The starting design is a 74-residue helical minibinder, modelled against a flavodoxin-like domain-containing protein from Euryarchaeota.

Target sequence: MTNNLLVYDTKYGSTEIIARWISEEMKGIEVKKASEIESIKDYSLIVIGSPDYDDKPIESISKFIEKFYEDLKQKKIAIFVVCNDLEEAEYQGKQLGGKFNLEILKRELPKENIVLEEVMGGVFNPKILDENDQEKIVNFFNGIGRDIKKEDLISMPILNKLDRSRCNQFVDKLKEI

Starting design: MANIKKASPKTKKALRVIKKTPGTPSIKMMTLGFAVVSAKKEGDEEALLELFKAAQKSFTPEQVVEFVDKYINA

Computed backbone of the complex, before any changes:
């Protein structure tokens, strides 16, 4: 019997919602936060999900990958990255957004074992961001000439890009592995 | 550019930033979004119209629907 594991962590909750949707649609998959995992020996498929903050996965995901790297070389790996720039673009000769967000996980993993990958939208709620994340966003827009303050940022509406249908399409592909 | 001549200083600034900023549609929408939030606070219906026209010039029809839903109607 193939045992399936979904490893995730979340900062503001979107990755957890997606993990719950995967659990509902893929019966029998075990869902655990990265810090809870002591062994992956009993699983054949490892699904790894992380949000993209500051062009890297959440620290607990990076630590999980480092700790279990040699075991992961013996597994099938599927990944998803939660981000809000779901379309590819070019900026100053660099490729950004969409599928390029997957690199935050792919560069840490044994690439040969990655059999499925997807980007997912999440919820952007500027009012709940910690001060460091708020400052990074303010600095970004001011760097391109917008001249905003934290008050302007927290006045922005909630942007919800959670998409159950996109998640279900990912699960349909997971079931074929 | 007849629309830019009538636009408020905030609207003109947002239009210039959008024109100069290649980037993802999400970044461009948020750039206009800051001006929309300000215009709504001030009750500036003329600015809202100018920002909607700017979105029409900058985005695909599907992206314009998203912009209206997320920012104009929020």
């Amino acid at each position: 019997m193939t045992n399936n594991l979904l490893v995730y962590d979340t900062k503001y909750g979107s990755t957890e919602i997606i993990a719950r949707w995967i659990s509902e649609e893929m019966k029998g998959i075990e869902v655990k936060k990265a810090s809870e995992i002591e062994s992956i020996k009993d699983y054949s498929l490892i699904v790894i999900g992380s949000p993209d903050y500051d062009d890297k996965p959440i620290e607990s995901i990076s630590k999980f990958i480092e700790k279990f790297y040699e075991d992961l070389k013996q597994k099938k790996i599927a990944i998803f990255v939660v981000c809000n720039d779901l379309e590819e673009a070019e900026y100053q000769g660099k490729q950004l957004g969409g599928k390029f967000n997957l690199e935050i996980l792919k560069r840490e993993l044994p690439k040969e074992n990655i059999v499925l990958e997807e980007v997912m939208g999440g919820v952007f709620n500027p009012k709940i961001l910690d001060e460091n994340d708020q400052e990074k966003i303010v600095n970004f827009f001011n760097g391109i000439g917008r001249d905003i303050k934290k008050e302007d940022l927290i006045s922005m509406p909630i942007l919800n890009k959670l998409d159950r249908s996109r998640c279900n399409q990912f699960v349909d592909k997971l079931k074929e592995i | 550019m007849a629309n830019i001549k009538k636009a408020s200083p905030k609207t003109k600034k947002a239009l210039r930033v959008i024109k100069k900023t290649p980037g993802t549609p999400s970044i461009k929408m948020m750039t206009l979004g800051f001006a929309v939030v300000s215009a709504k606070k001030e009750g500036d219906e003329e600015a809202l119209l100018e920002l909607f026209k700017a979105a029409q010039k900058s985005f695909t029809p599907e992206q314009v629907v998203e912009f209206v839903d997320k920012y104009i109607n929020a």

The binder lays its third helix across a largely hydrophobic patch, with I27, M30 and F34 meeting target residues that include F124, F140, F141 and M156. Near the start of that helix, S26 hydrogen-bonds to the target's N84 backbone and K161, while the fifth helix rests against target M156, P157 and L159. Every residue named here with a number above 74 belongs to the target.

All structures and binding effects described are computed, and none has been measured at the bench. Each trial is built on the incumbent, the best design so far, and its swaps are kept only if it takes the incumbent's place.

Trial 1 is T31R+F34L, both in helix 3. The backbone of T31 hydrogen-bonds to the target's R146, and F34 nestles among F141, R146, I148, D152, L153 and M156. The pair is predicted to diminish binding. The variant cannot be placed reliably, so there are no new contacts to read. Leucine may underfill the phenylalanine's site, and arginine may be repelled by R146.

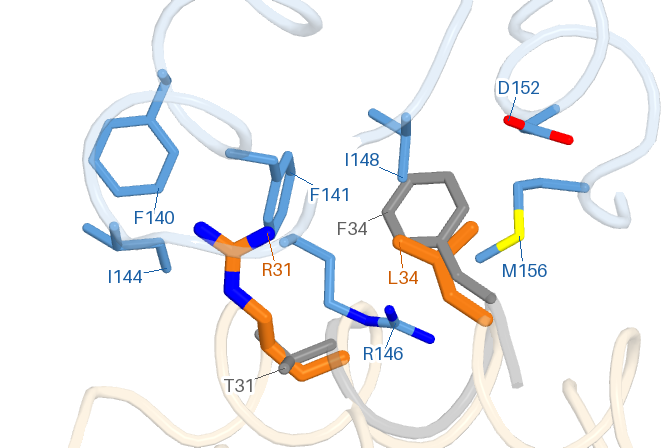
T31R+F34L laid onto the incumbent's pose near target F141, R146 and M156, with old side chains gray, new ones orange and target residues blue. Dashes in these pictures mark polar contacts in a single prediction; the text follows the consensus of the predictions, so the two can differ.

Trial 2, P25F+F34L, combines the same leucine with a swap at the head of helix 3, where proline touches the target's E87. The predicted loss is large, and again the docking is uncertain. F34L is the common suspect, though neither trial tests it alone.

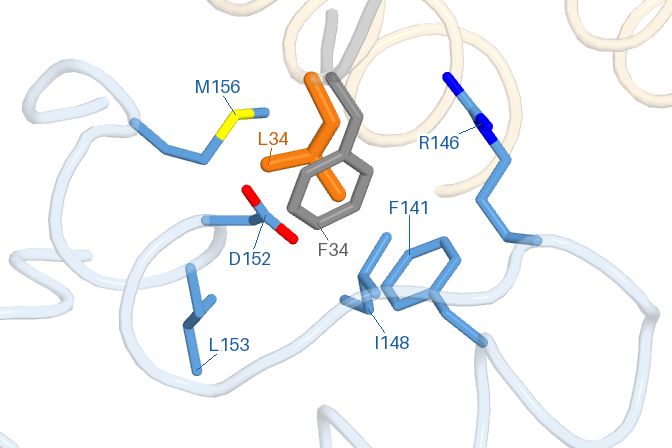
F34L overlaid on the incumbent's pose, among target F141, I148, L153 and M156.

In trial 3, S26R+Y71I replaces the serine bonded to target N84 and K161 and the helix 5 tyrosine lying against M156 and P157. This variant comes out far behind in the prediction, with no dependable binding mode. Arginine may be too long for a spot where serine makes close polar contacts, and isoleucine offers less surface than tyrosine.

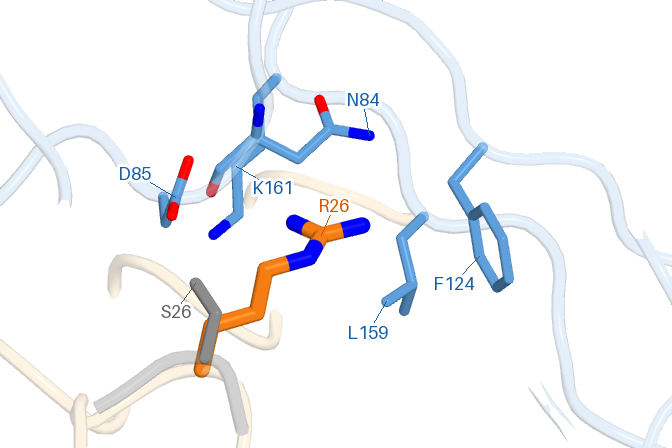
S26R superposed on the incumbent's pose, beside target N84, D85 and K161.

Trial 4 is T21I+V37P+E66L+A74L. The loop residues T21 and A74 touch the target's I144 and P157 respectively; V37 in helix 3 grazes S155 and M156, and E66 in helix 5 grazes K161. The result is a much poorer predicted binder that settles into no clear position. Proline within the main contact helix is a plausible culprit, since it lacks the amide hydrogen that helical bonding needs.

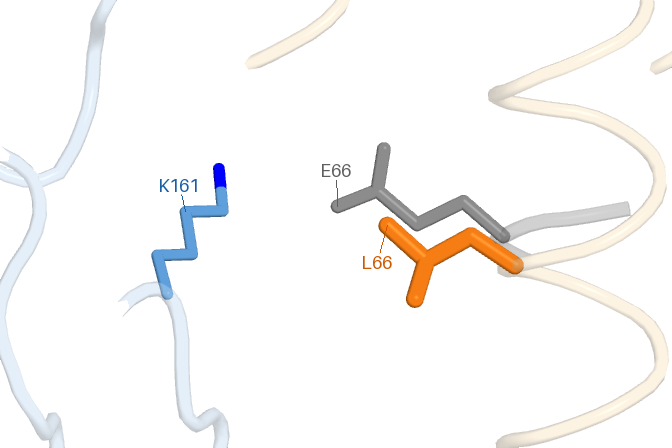
E66L laid onto the incumbent's pose, next to target K161.

Trial 5 makes V17T+F34V+A35V+Y71W. V17, in helix 2, lies against target I144, G145 and R146, which A35 also brushes; F34 fills its hydrophobic site and Y71 covers M156 and P157. The set is predicted to be severely damaging, and the complex is too uncertain to inspect. Valine could hardly replace the ring at 34, and adjacent beta-branched residues may also weaken the helix.

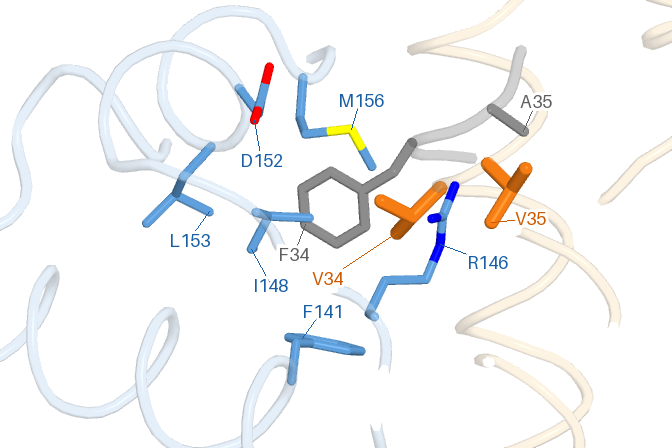
F34V+A35V overlaid on the incumbent's pose, with target F141, R146 and M156.

Trial 6, F34Y+A35Q, adds a hydroxyl to the ring between target F141 and M156 and lengthens the alanine at the edge of R146. It is a predicted loss, without a trustworthy pose. Perhaps the mostly nonpolar site has neither room nor a partner for the hydroxyl, though the glutamine could also be responsible.

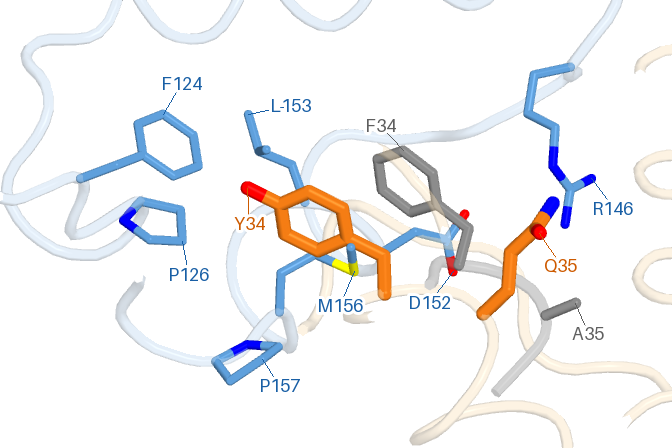
F34Y+A35Q on the incumbent's pose, near target R146, L153 and M156.

Trial 7 is P22L+I27R+F34E+E66L. Loop residue P22 touches the target's Y91, I27 meets F140 and F141, F34 sits alongside on F141, and E66 just reaches K161. The variant falls behind in the prediction and has no well-defined placement. Putting charges at 27 and 34 probably means stripping them of water against a greasy surface.

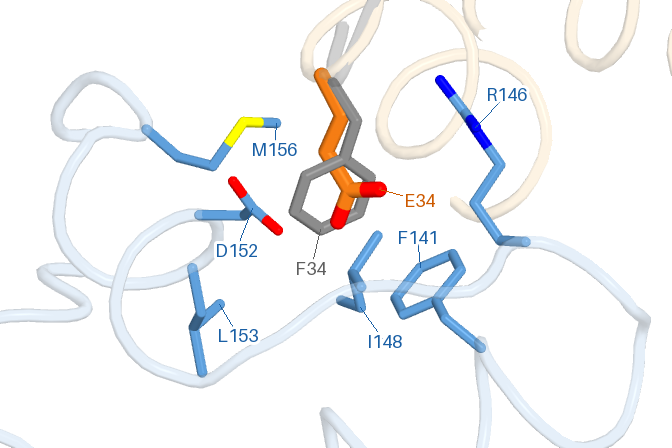
F34E superposed on the incumbent's pose, among target F141, D152 and M156.

Trial 8, Q56E+F59D, puts acids at the end of helix 4 and in the following loop, where neither old residue has a consistent target contact. It is predicted to boost binding greatly, and the variant becomes the incumbent with both swaps. The binder shifts: E56 now meets the target's N160, and D59 touches E87 despite their like charges. T21 gains a hydrogen bond to R146, and T24 and the S26 backbone bond to D85, while the S26–K161 bond and the T21–I144 and P25–E87 contacts disappear. The acids' own contacts explain little, so the benefit may come from the reseating as a whole.

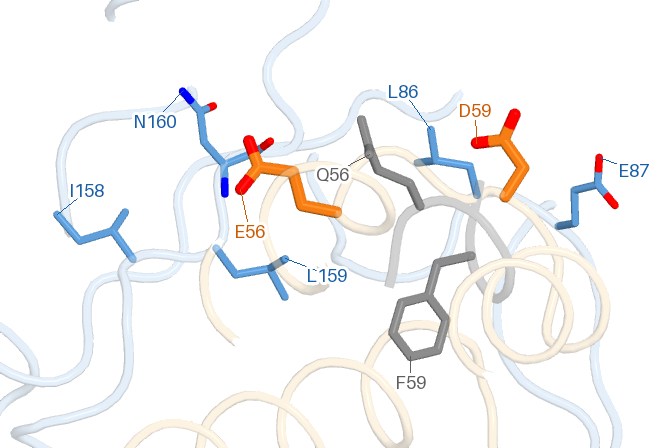
Q56E+F59D near target E87 and N160, with the old binder laid onto the variant's pose.

Trial 9 reworks helix 3 with T31Y+G33A+F34A+V37T. T31 hydrogen-bonds to target R146, G33 skims M156 and P157, F34 contacts F141, I148, L153 and M156, and V37 leans on S155 and M156. A large predicted loss follows, with no credible docking. Alanine at 34 would leave a cavity, and threonine would make the neighboring contact more polar.

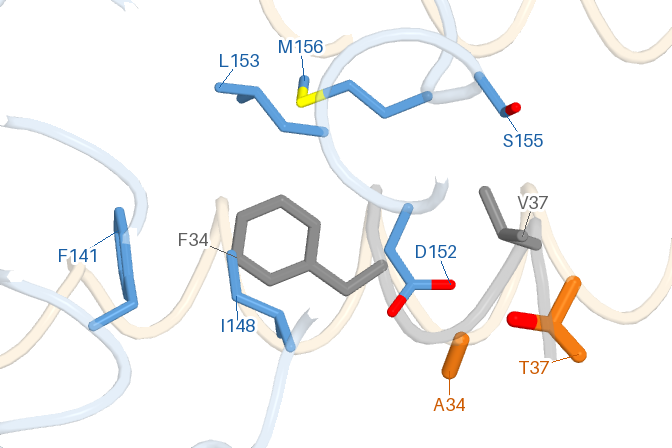
F34A+V37T overlaid on the incumbent's pose, facing target F141, S155 and M156.

Trial 10 is G23L+P25F+S38D+A54E. Loop residue G23 only brushes the target's Y91, and P25 does the same to D85 and K161; S38 in helix 3 and A54 in helix 4 have no lasting contact. The design comes out ahead in the prediction, and all these swaps pass into the new incumbent. L23 rests against Y91 and forms a backbone-to-backbone hydrogen bond with E90. F25 lies against K161 and bonds to D85 through its backbone, which suits a residue that, unlike proline, has an amide hydrogen. These contacts likely outweigh lost hydrogen bonds from T21, T24 and K57, although no swap is isolated. E54 stays clear of the target, and D38 sits near the like-charged D152. P25F also appeared in trial 2, so its effect there may have depended on F34L or the earlier pose.

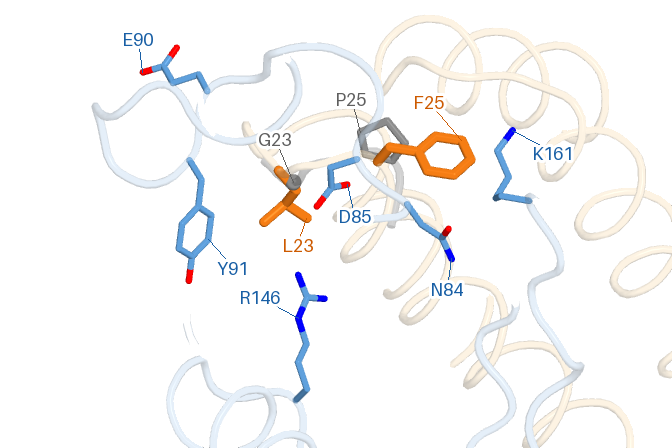
G23L+P25F beside target D85, E90, Y91 and K161.

Trial 11 tries L23P+S26D+T31M+V36L. L23 holds target E90 and Y91, and S26 bonds to D85 through both backbone and side chain. T31 now only skims F141 and R146, while V36 touches P157. The combination is predicted to diminish binding sharply. P23 keeps Y91 but loses the E90 bond, as one might expect without an amide hydrogen. D26 keeps its backbone bond but trades the serine's side-chain bond for a like charge beside D85. M31 makes fuller contact with F141 and R146, and L36 still meets P157, apparently without compensating.

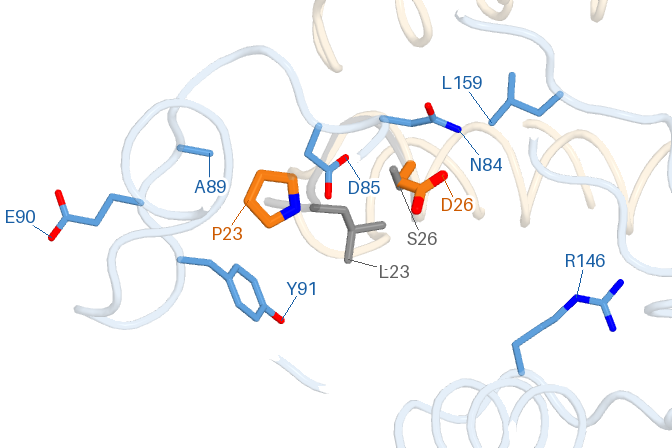
L23P+S26D with target D85, E90 and Y91.

Trial 12 is V17K+P22H+T24S+S58A. V17 grazes the target's R146; in the loops, P22 touches E90, T24 touches L96, and the S58 backbone bonds to K161. This is a poorer predicted binder. K17 gains a backbone bond to R146, S24 bonds to D85, and A58 preserves the K161 bond. However, H22 only brushes Y91, and the L23–E90 bond, I27–Y91 contact and K41–D152 salt bridge are gone. The proline may have been holding the loop in shape for E90.

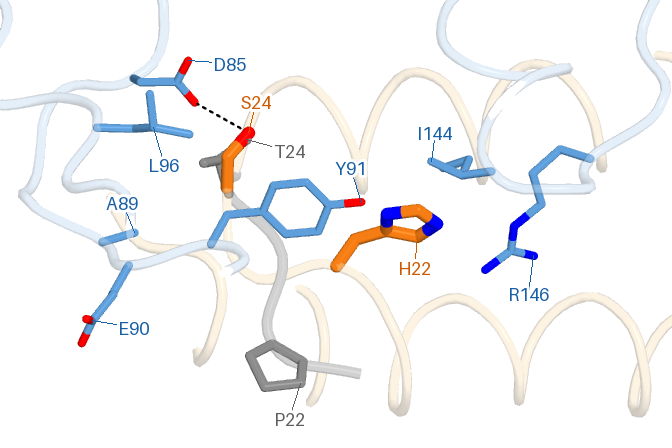
P22H+T24S near target D85, E90, Y91 and L96.

In trial 13, S26E+F34Y+F52W+T60I alters the serine bonded to target D85, the central phenylalanine between F141 and M156, the helix 4 ring spanning M156 through L159, and a loop threonine touching E87. It is predicted to be very damaging, and the binder's position becomes uncertain. Glutamate may be repelled by D85, and either enlarged ring could crowd its site.

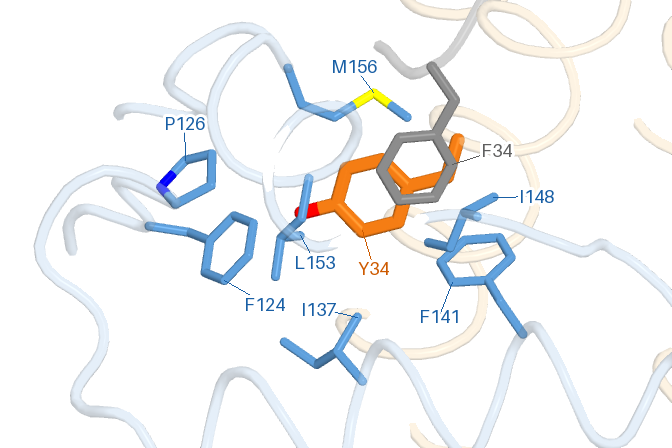
F34Y among target F124, F141, L153 and M156.

Trial 14 is G33Y+L49I+E56F+S58A. G33 lies just at target M156 and P157, and L49 in helix 4 touches P157. In this incumbent, E56 contacts L159 and N160 and hydrogen-bonds to the N160 backbone, while the backbones of E56 and S58 bond to K161. The prediction puts the variant far behind, with no reliable complex. Tyrosine may not fit where glycine allows a close approach, and phenylalanine cannot make the glutamate's side-chain bond.

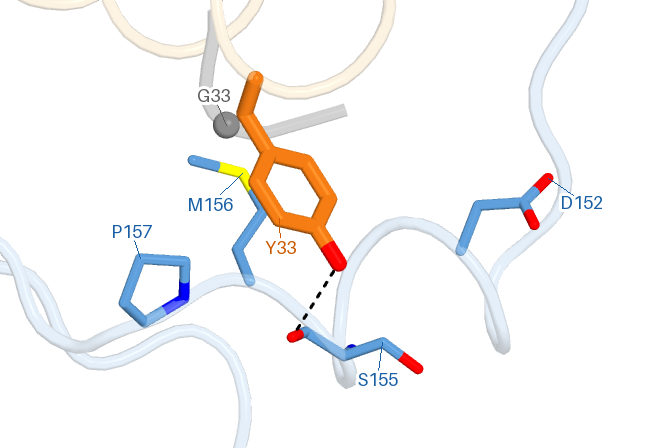
G33Y next to target S155, M156 and P157.

Trial 15 makes S26K+G33A+K41R+E56L. S26 bonds to the target's D85, G33 skims M156 and P157, K41 in helix 3 pairs with D152, and E56 bonds to N160 and K161. The outcome is a large predicted loss. A33 fits against M156 and P157, R41 keeps the salt bridge, and D38 gains one with R146. K26 reaches F124, and L56 touches L159 and K161, but both retain only their backbone hydrogen bonds. The L23–E90 bond and F52–I158 contact also go. The side-chain bonds at 26 and 56 seem to matter more than added nonpolar contact.

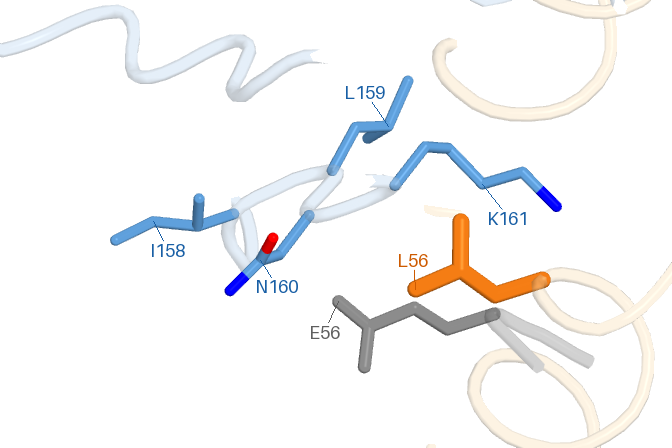
E56L alongside target L159, N160 and K161.

Trial 16 is V36L+D59Y. V36 touches the target's P157, and D59 now contacts L86 and forms a salt bridge with K161. The pair is predicted to diminish binding greatly, leaving no convincing pose. Leucine at 36 still reached P157 in trial 11, so suspicion falls more on the lost aspartate, especially as the starting design also had an aromatic residue there.

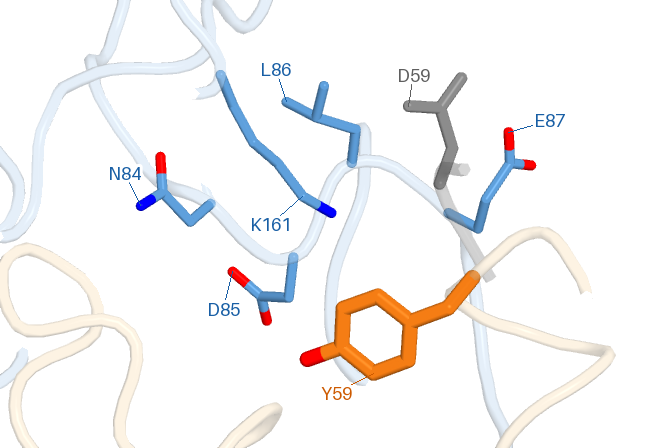
D59Y near target L86, E87 and K161.

Trial 17, S26Y+T31E, replaces the serine bonded to target D85 and the threonine at the margin of F141 and R146. It comes out behind in the prediction. E31 touches F141 and forms a salt bridge with R146, Y26 spreads over N84, F124 and L159, and T24 regains its D85 bond. Yet position 26 keeps only its backbone bond to D85, and the P22–E90, L23–E90 and I27–Y91 contacts vanish. The bulky ring may push the neighboring loop out of register.

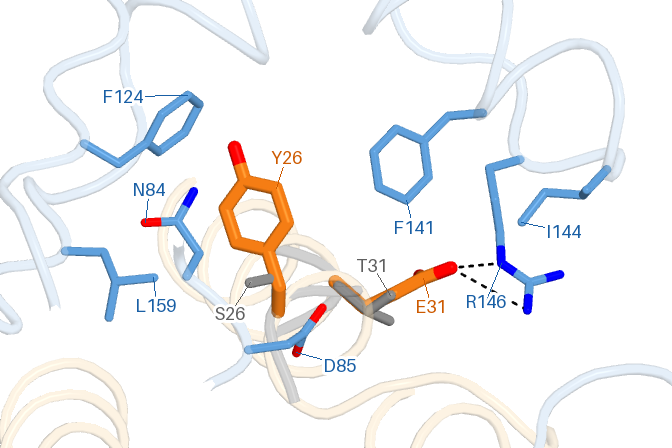
S26Y+T31E with target D85, F124, F141 and R146.

The best design is therefore that of trial 10, carrying G23L+P25F+S38D+A54E+Q56E+F59D. It is a far better predicted binder than the start, with a confidently modelled interface.

Final design: MANIKKASPKTKKALRVIKKTPLTFSIKMMTLGFAVVDAKKEGDEEALLELFKEAEKSDTPEQVVEFVDKYINA

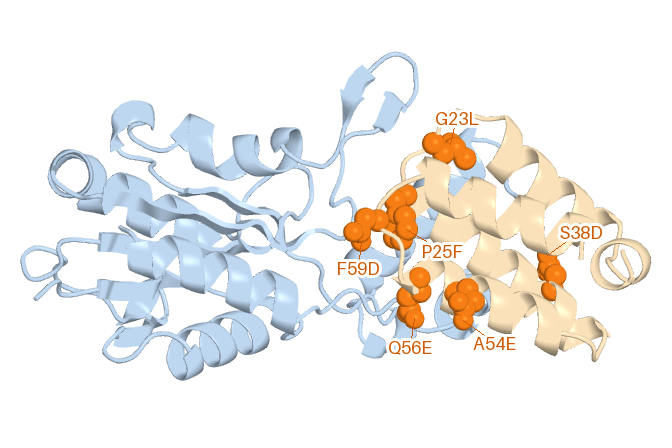
The final complex, with the target pale blue, the binder pale orange and side chains that differ from the start as orange spheres.

For this target, the predictions favor a hydrophobic center held by polar contacts at its edges. The binder's I27, M30 and F34 cover the patch around target F141, while V36, V37, L49 and F52 surround the stretch from S155 to L159. Phenylalanine looks best at 34, since every variant replacing it fares worse in the prediction, though always with other swaps present.

At one edge, the favored arrangement is proline at 22, leucine at 23 against target Y91 with its backbone bonded to E90, and phenylalanine at 25 against K161. Position 26 appears to need a small hydroxyl side chain for D85, as all the larger or charged replacements come with predicted losses. Elsewhere the models favor glutamate at 56 for the N160 backbone, aspartate at 59 for K161, and a positive charge at 41 for D152.

The predictions argue against charges in the hydrophobic center, proline at 23 or within helix 3, bulk at 33, and nonpolar or aromatic replacements for the acids at 56 and 59. They also discourage trading away the L23–E90 backbone bond, because the variants that gain other contacts while losing it all come out behind.